# Designing an antibody Fv against a DUF4936 family protein

The target is a DUF4936 family protein from Massilia, or possibly one domain of it: MFDLYVYYKVRDENADALEMYLRIMQAEVGAATGVYGEIRHRPESKDGLRTWMEIYPGAGEGFEAALKAAVQEAGILPLIEDARHAEVFVEPEPCA

The starting Fv, with heavy and light chains each numbered sequentially: VH: EVKLVESGGGLVKPGGSLKLSCAASGFDIEGRRMSWVRQTPEKRLEWVVSIYLLDKPGYLDSVKGRFTVSRDNARNILYLQMTSLRSEDTAMYFCARITRNFVNPDPGMNVWGAGTSVTVSS VL: DVLMTQTPLSLPVSLGDQASISCRSSQTLLQINGYNFLDWFLQKPGQSPKLLIYKASDRASGVPDRFSGSGSGTDFTLKISRVEAEDLGVYYCFQMQILSLTFGGGTKLEIK

Predicted complex (target, then binder):
Amino acid sequence: MFDLYVYYKVRDENADALEMYLRIMQAEVGAATGVYGEIRHRPESKDGLRTWMEIYPGAGEGFEAALKAAVQEAGILPLIEDARHAEVFVEPEPCA
Amino acid sequence: EVKLVESGGGLVKPGGSLKLSCAASGFDIEGRRMSWVRQTPEKRLEWVVSIYLLDKPGYLDSVKGRFTVSRDNARNILYLQMTSLRSEDTAMYFCARITRNFVNPDPGMNVWGAGTSVTVSS
Amino acid sequence: DVLMTQTPLSLPVSLGDQASISCRSSQTLLQINGYNFLDWFLQKPGQSPKLLIYKASDRASGVPDRFSGSGSGTDFTLKISRVEAEDLGVYYCFQMQILSLTFGGGTKLEIK
């Protein structure tokens, strides 16, 4: 089990369209995997670009493959300025 | 060229079984949303089932427990196993790739086969 | 489930006429971002359904501009400004939510 963070840049003119597709995609992924994603972005935009973050807490085996398929089916990649950057986080050593 | 070809329809008595096949070409079905849609003799379209992420299907309530969707990704074939057939299951069955249409959908994002006919009659 | 009601069920026209088809959903199709996920399909005689309009008002590739979609929420309309012979067939409205995919009952556009 791990937490998956995915971030990228989004042009301001694509923000509304991306949010719509991303929420629909995350709901479908949640229904299939039990992992319900969240969306955050930085409070400021620079040169018409804003950093977005998708957050997937408690992801398990097969989640990244399912997310990749969902991203392709949702058609969101043209709305993203660059590649999606993924970072994996785990809980620190448990105390018990 | 994106193409879907259904087969396996026919005449069957109530309570019987049929297995429909849908051969896909021009794209890989693995990981993609695939659906069966039926058209009744009254020309009403009725969504039957979709299979998508992790091959988890969503079924029309009236077919749950009687119909099973599956796919063979290596052969690029979608299946519909139908059991306990009833007269109301009489329809033309289409295999379809139906997606959320956002921007300039490609021809391969909204593709239907020609259908295979299923008649359930005593 | 979301019920989709189309009217009329049959629409006889002469070539060159305007035609108008109504679709009403039992639940709103308006998303929080302002888009309506309502599609229109055309099934020509002897063919399978093909996408005509998506997001209530956007024409699919290759669809002539005599086709226009409008409406929001629960009430939607497809209009054909000058009917041509190639426009004849059955029109269906369609919605897709996560657990619900439904078609309208169909409208047969036919020559008087």

All structures and binding changes here are computational predictions, not measurements.

## CDR-L1 and the helix around target Met20

Q: Light Phe37 rests against target Met20, Tyr21 and Ile24. I'm curious: does light F37L leave the target more firmly bound than our first baseline, the starting design?

A: No, much less firmly in the prediction, and no reliable pose emerges. Leucine is also hydrophobic, but probably cannot cover this patch as the broad ring does. Phenylalanine stays.

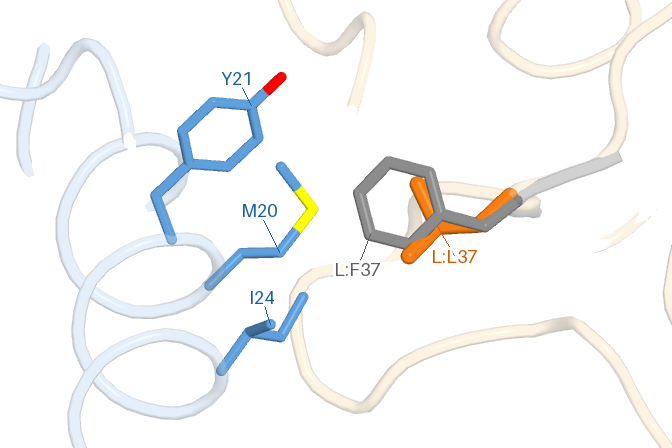
Light F37L laid onto the earlier pose, with the old side chain gray, the new one orange, and target Met20, Tyr21 and Ile24 blue. Only one of the repeated predictions is pictured each time, with dashes for its possible hydrogen bonds; a bond that most other predictions lack is treated as absent in the text.

Q: Light Gln31 makes no consistent contact with the target. Would light Q31Y compromise the binder's hold?

A: Unlikely; the hold is predicted to tighten. The tyrosine meets target Ile24, plausibly burying more nonpolar surface. Among other shifts, light Ile32 reaches target Glu19 and Met20, and light Asn33 moves from target Met20 to Asp16. This design becomes the baseline.

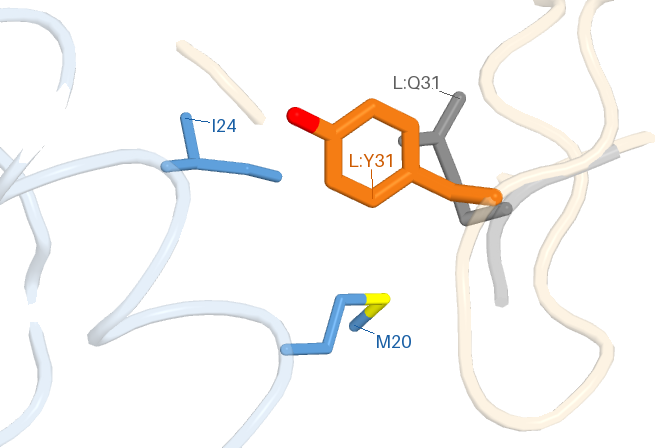
Light Q31Y with target Met20 and Ile24.

## The heavy chain around target Glu28 and Val29

Q: Heavy Leu53 sits among Val29, Ala32, Ala69 and Ala70, on two target helices. True or false: heavy L53Y would boost affinity.

A: False; predicted affinity falls steeply, and the binder cannot be placed with confidence. Tyrosine is probably too bulky and polar for this aliphatic site. The baseline stands.

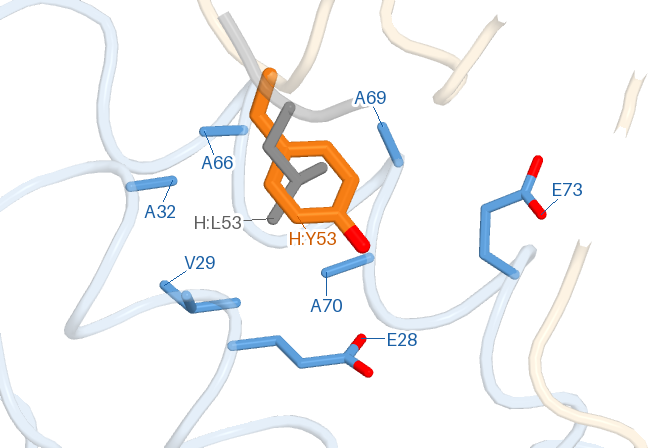
Heavy L53Y among target residues including Val29, Ala32, Ala69 and Ala70.

Q: Heavy Arg33, in CDR-H1, forms a salt bridge with target Glu28. Assess whether heavy R33S damages binding.

A: It does; computed binding suffers badly, with no dependable pose. Serine is short and neutral, so losing the charge pair is the likely cause. We keep arginine.

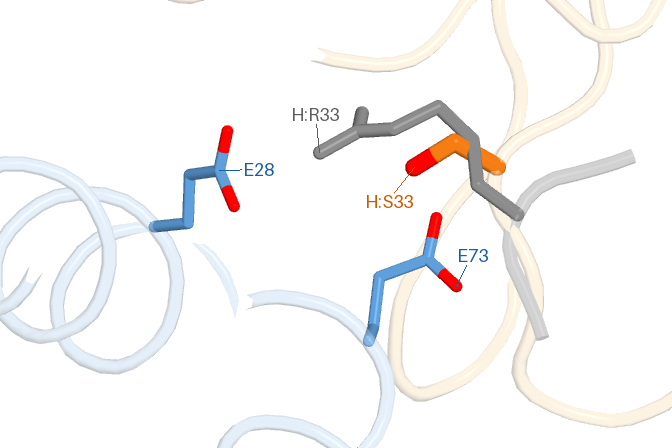
Heavy R33S with target Glu28 and Glu73.

## The CDR-L1 and CDR-H3 loops

Q: Light Tyr35 lies against target Ala17 and Met20. What happens to binding with light Y35H?

A: Binding is expected to deteriorate. Histidine retains only Met20, and light Ile32 loses target Glu19 and Met20. The smaller, more polar ring seems to cover this helix less well, so tyrosine remains.

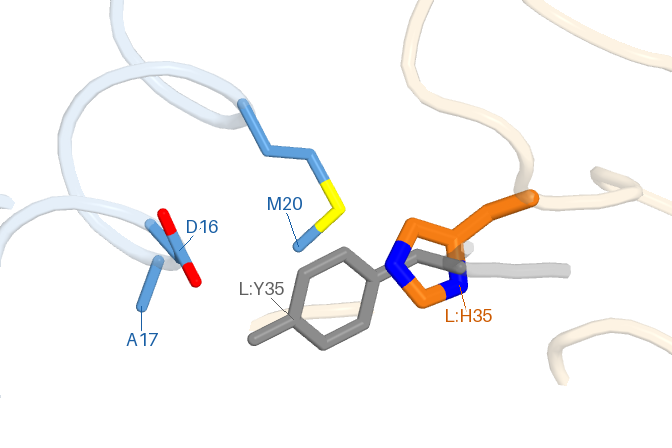
Light Y35H with target Asp16, Ala17 and Met20.

Q: Light Asn33 touches target Asp16 and hydrogen-bonds to its backbone. So, light N33G: good idea or bad idea for binding?

A: Good idea; predicted affinity rises. Glycine has no lasting target contact, light Ile32 leaves target Glu19, and heavy Leu53 gains target Ala66. These contacts hardly explain the gain; perhaps glycine lets the loop turn with less strain. This is the new baseline.

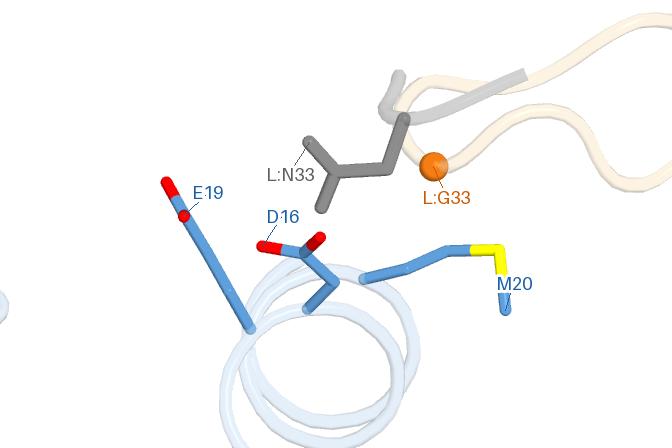
Light N33G with target Asp16, Glu19 and Met20.

Q: Heavy Phe102, in CDR-H3, now contacts target Tyr21, Ile24 and Ala74. I'd welcome your view: does heavy F102P hold the target more firmly than the baseline?

A: Yes, more firmly, as modelled. Proline makes no persistent contact, but neighbouring heavy Asn101 now lies against target Tyr21 and hydrogen-bonds to the backbone of target Ala74 and Gly75. Proline's restricted backbone may shape the loop to present that asparagine. We carry this substitution forward.

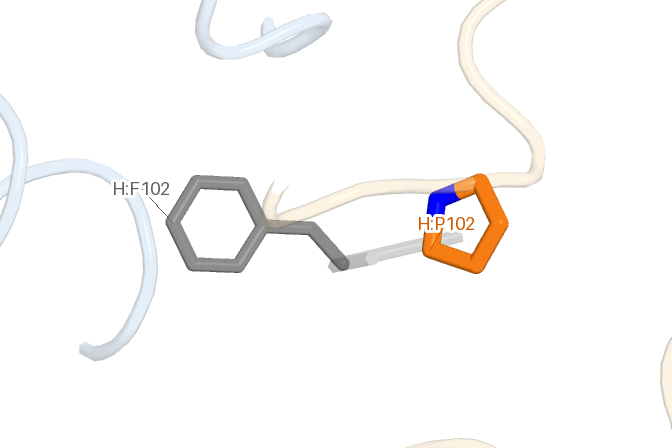
Heavy F102P, with the old binder laid onto the new pose.

## CDR-H1 and the light-chain loops

Q: Heavy Arg32 only grazes target Gln72 and Glu73. Would heavy R32L compromise the hold?

A: Yes, severely, according to the prediction. Leucine settles against Gln72 and some contacts form elsewhere, but heavy Asn101 loses its new contacts with target Tyr21, Ala74 and Gly75. Arginine may support CDR-H3's arrangement, or supply useful charge near target Glu73. The baseline is unchanged.

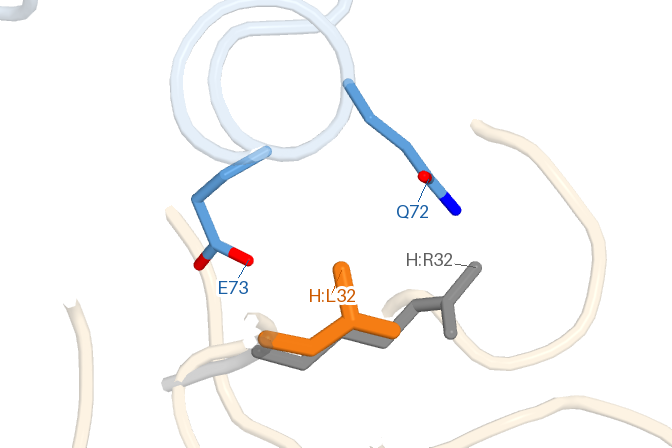
Heavy R32L with target Gln72 and Glu73.

Q: Light Asn36 has no regular partner on the target. True or false: light N36S would boost affinity.

A: False; computed affinity stays about level. Serine finds no partner either, and shifts elsewhere may cancel: light Ile32 gains target Ile24, for example, while light Tyr35 loses target Ala17. The substitution is not kept.

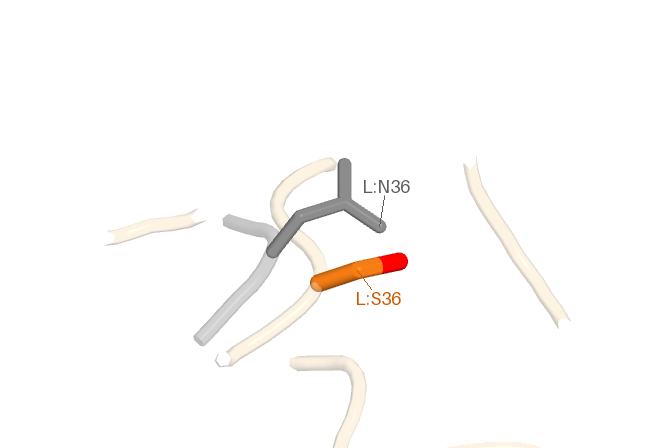
Close-up of light N36S.

Q: Return to heavy Arg33 and its salt bridge with target Glu28. Assess whether heavy R33H damages binding.

A: It does; predicted binding suffers. Histidine loses the bridge and merely brushes target Glu73. Like serine, it is shorter than arginine, and it is mostly uncharged, suggesting that this position needs reach and positive charge. Arginine stays.

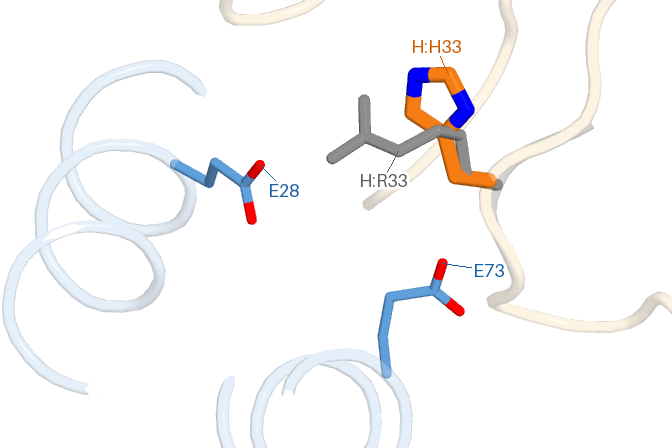
Heavy R33H with target Glu28 and Glu73.

Q: Heavy Gly31 makes glancing contact with target Ala69. What happens when the binder carries heavy G31S?

A: Modelled binding deteriorates sharply, leaving no trustworthy pose to inspect. There may be no room for a side chain, or the loop may need backbone angles that favor glycine. We retain the baseline.

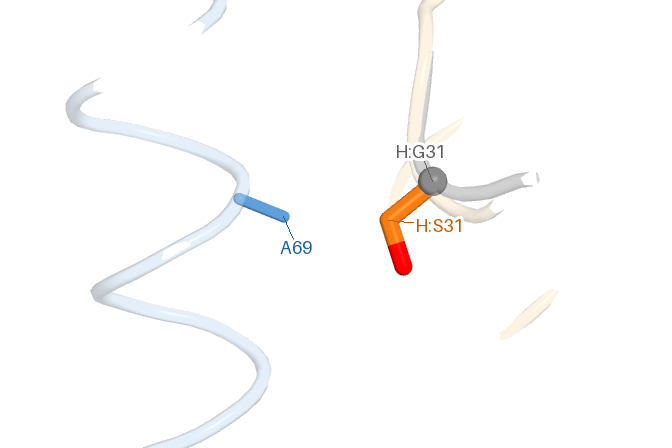
Heavy G31S with target Ala69.

Q: Light Lys55, in CDR-L2, just skims target Met20 and Tyr21. How about light K55R: good idea or bad?

A: Neither, really; predicted binding holds about steady. Arginine hydrogen-bonds to Tyr21, but that bond may do little more than replace one with water. Lysine stays.

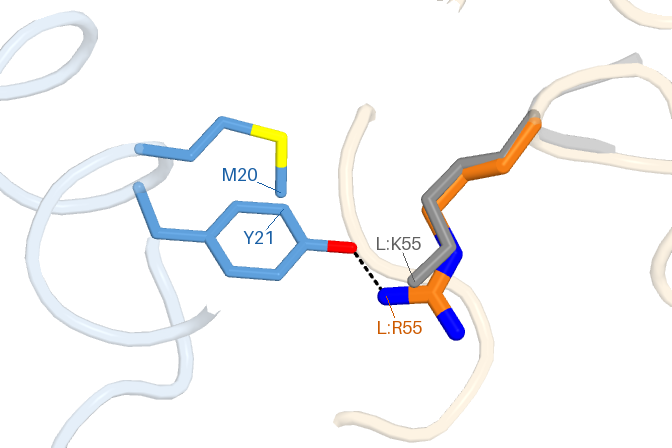
Light K55R with target Met20 and Tyr21.

Q: In the current baseline, light Ile32 leans on target Glu19 and Arg23. I wonder, does light I32Y leave the target more firmly bound?

A: No, about as firmly in the prediction. Tyrosine keeps Arg23 and trades Glu19 for target Met20, apparently an even exchange of packing. The baseline keeps isoleucine.

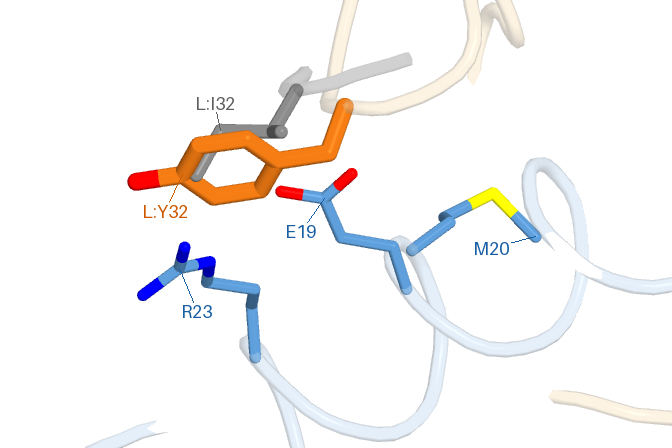
Light I32Y with target Glu19, Met20 and Arg23.

## CDR-H2 and CDR-L1 along the target helix

Q: Heavy Leu53 still nestles among target Val29, Ala32, Ala69 and Ala70. Would heavy L53M compromise the hold?

A: Yes, the computed hold weakens greatly. Methionine gains target Glu28 and Ala66 but leaves Ala69 and Ala70, while heavy Tyr52, Leu54 and Lys56 all lose some packing. Together with the tyrosine result, this suggests that leucine's shape matters beyond its hydrophobicity. Leucine remains.

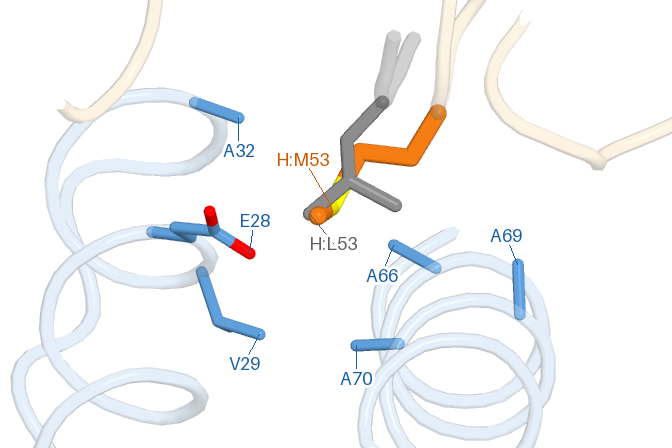
Heavy L53M with target Glu28, Val29, Ala32, Ala66, Ala69 and Ala70.

Q: Heavy Lys56 touches target Ala32 and hydrogen-bonds to its backbone. True or false: heavy K56W would boost affinity.

A: False; affinity is predicted to plunge. Tryptophan covers target Ala31 and Ala32 without that bond. Heavy Leu54 also loses target Thr33, and heavy Asn104 loses its hydrogen bonds to the backbone of target Gln72 and Glu73. Lysine probably suits the exposed carbonyl near the helix end, whereas a bulky ring may shift the binder. We keep lysine.

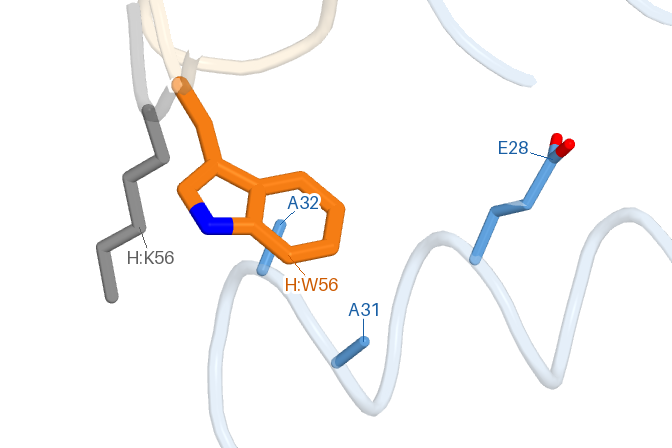
Heavy K56W with target Glu28, Ala31 and Ala32.

Q: Consider light Ile32 again, against target Glu19 and Arg23. Assess whether light I32S damages binding.

A: It does; modelled binding suffers greatly. Serine scarcely reaches target Glu19, Met20 and Arg23, while heavy Leu54 loses target Thr33 and light Ile98 loses target Ala31. Since tyrosine is tolerated, the position probably needs enough bulk to meet the helix. Isoleucine stays.

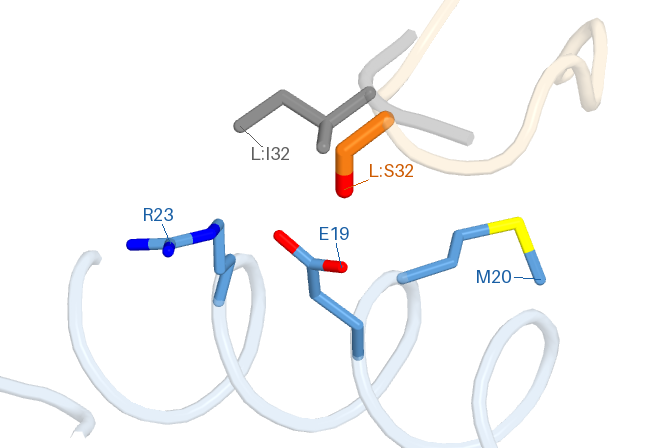
Light I32S with target Glu19, Met20 and Arg23.

## The whole interface

The best design combines light Q31Y/N33G with heavy F102P. It is predicted to bind far better than the start, through a confidently modelled interface.

Its sequence: VH: EVKLVESGGGLVKPGGSLKLSCAASGFDIEGRRMSWVRQTPEKRLEWVVSIYLLDKPGYLDSVKGRFTVSRDNARNILYLQMTSLRSEDTAMYFCARITRNPVNPDPGMNVWGAGTSVTVSS VL: DVLMTQTPLSLPVSLGDQASISCRSSQTLLYIGGYNFLDWFLQKPGQSPKLLIYKASDRASGVPDRFSGSGSGTDFTLKISRVEAEDLGVYYCFQMQILSLTFGGGTKLEIK

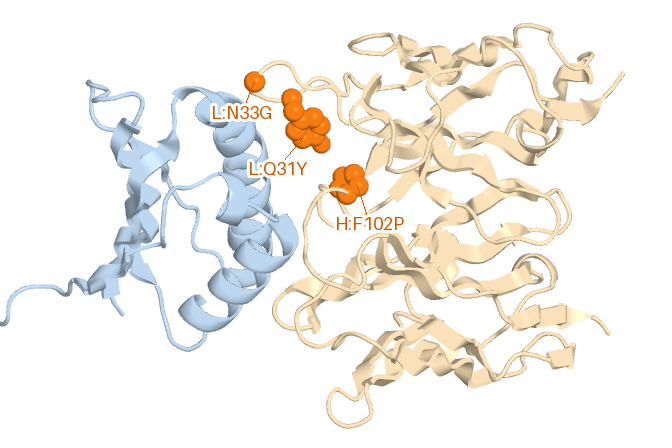
The final complex, with the target pale blue, the binder pale orange and the side chains changed from the start as orange spheres.

What does this target want? On the light chain, the predictions favor aromatic cover for target Met20, Tyr21 and Ile24, supplied by light Tyr31, Tyr35 and Phe37. They also favor a substantial side chain, isoleucine or tyrosine, at light position 32, and glycine at light 33.

On the heavy chain, they favor Arg33 paired with target Glu28, Leu53 fitted between the target helices, and Lys56 bonded to the backbone of target Ala32. Heavy Pro102 appears to help by positioning heavy Asn101. Heavy Arg97 and Arg100 add modelled salt bridges to target Glu73 and Glu28, respectively, though no design tests them.

The predictions argue against shrinking the light chain's packing residues, removing positive charge near the target's glutamates, reshaping heavy Leu53 or putting a large ring at heavy 56. They also favor keeping heavy Gly31 and Arg32, even though both make only faint contact with the target.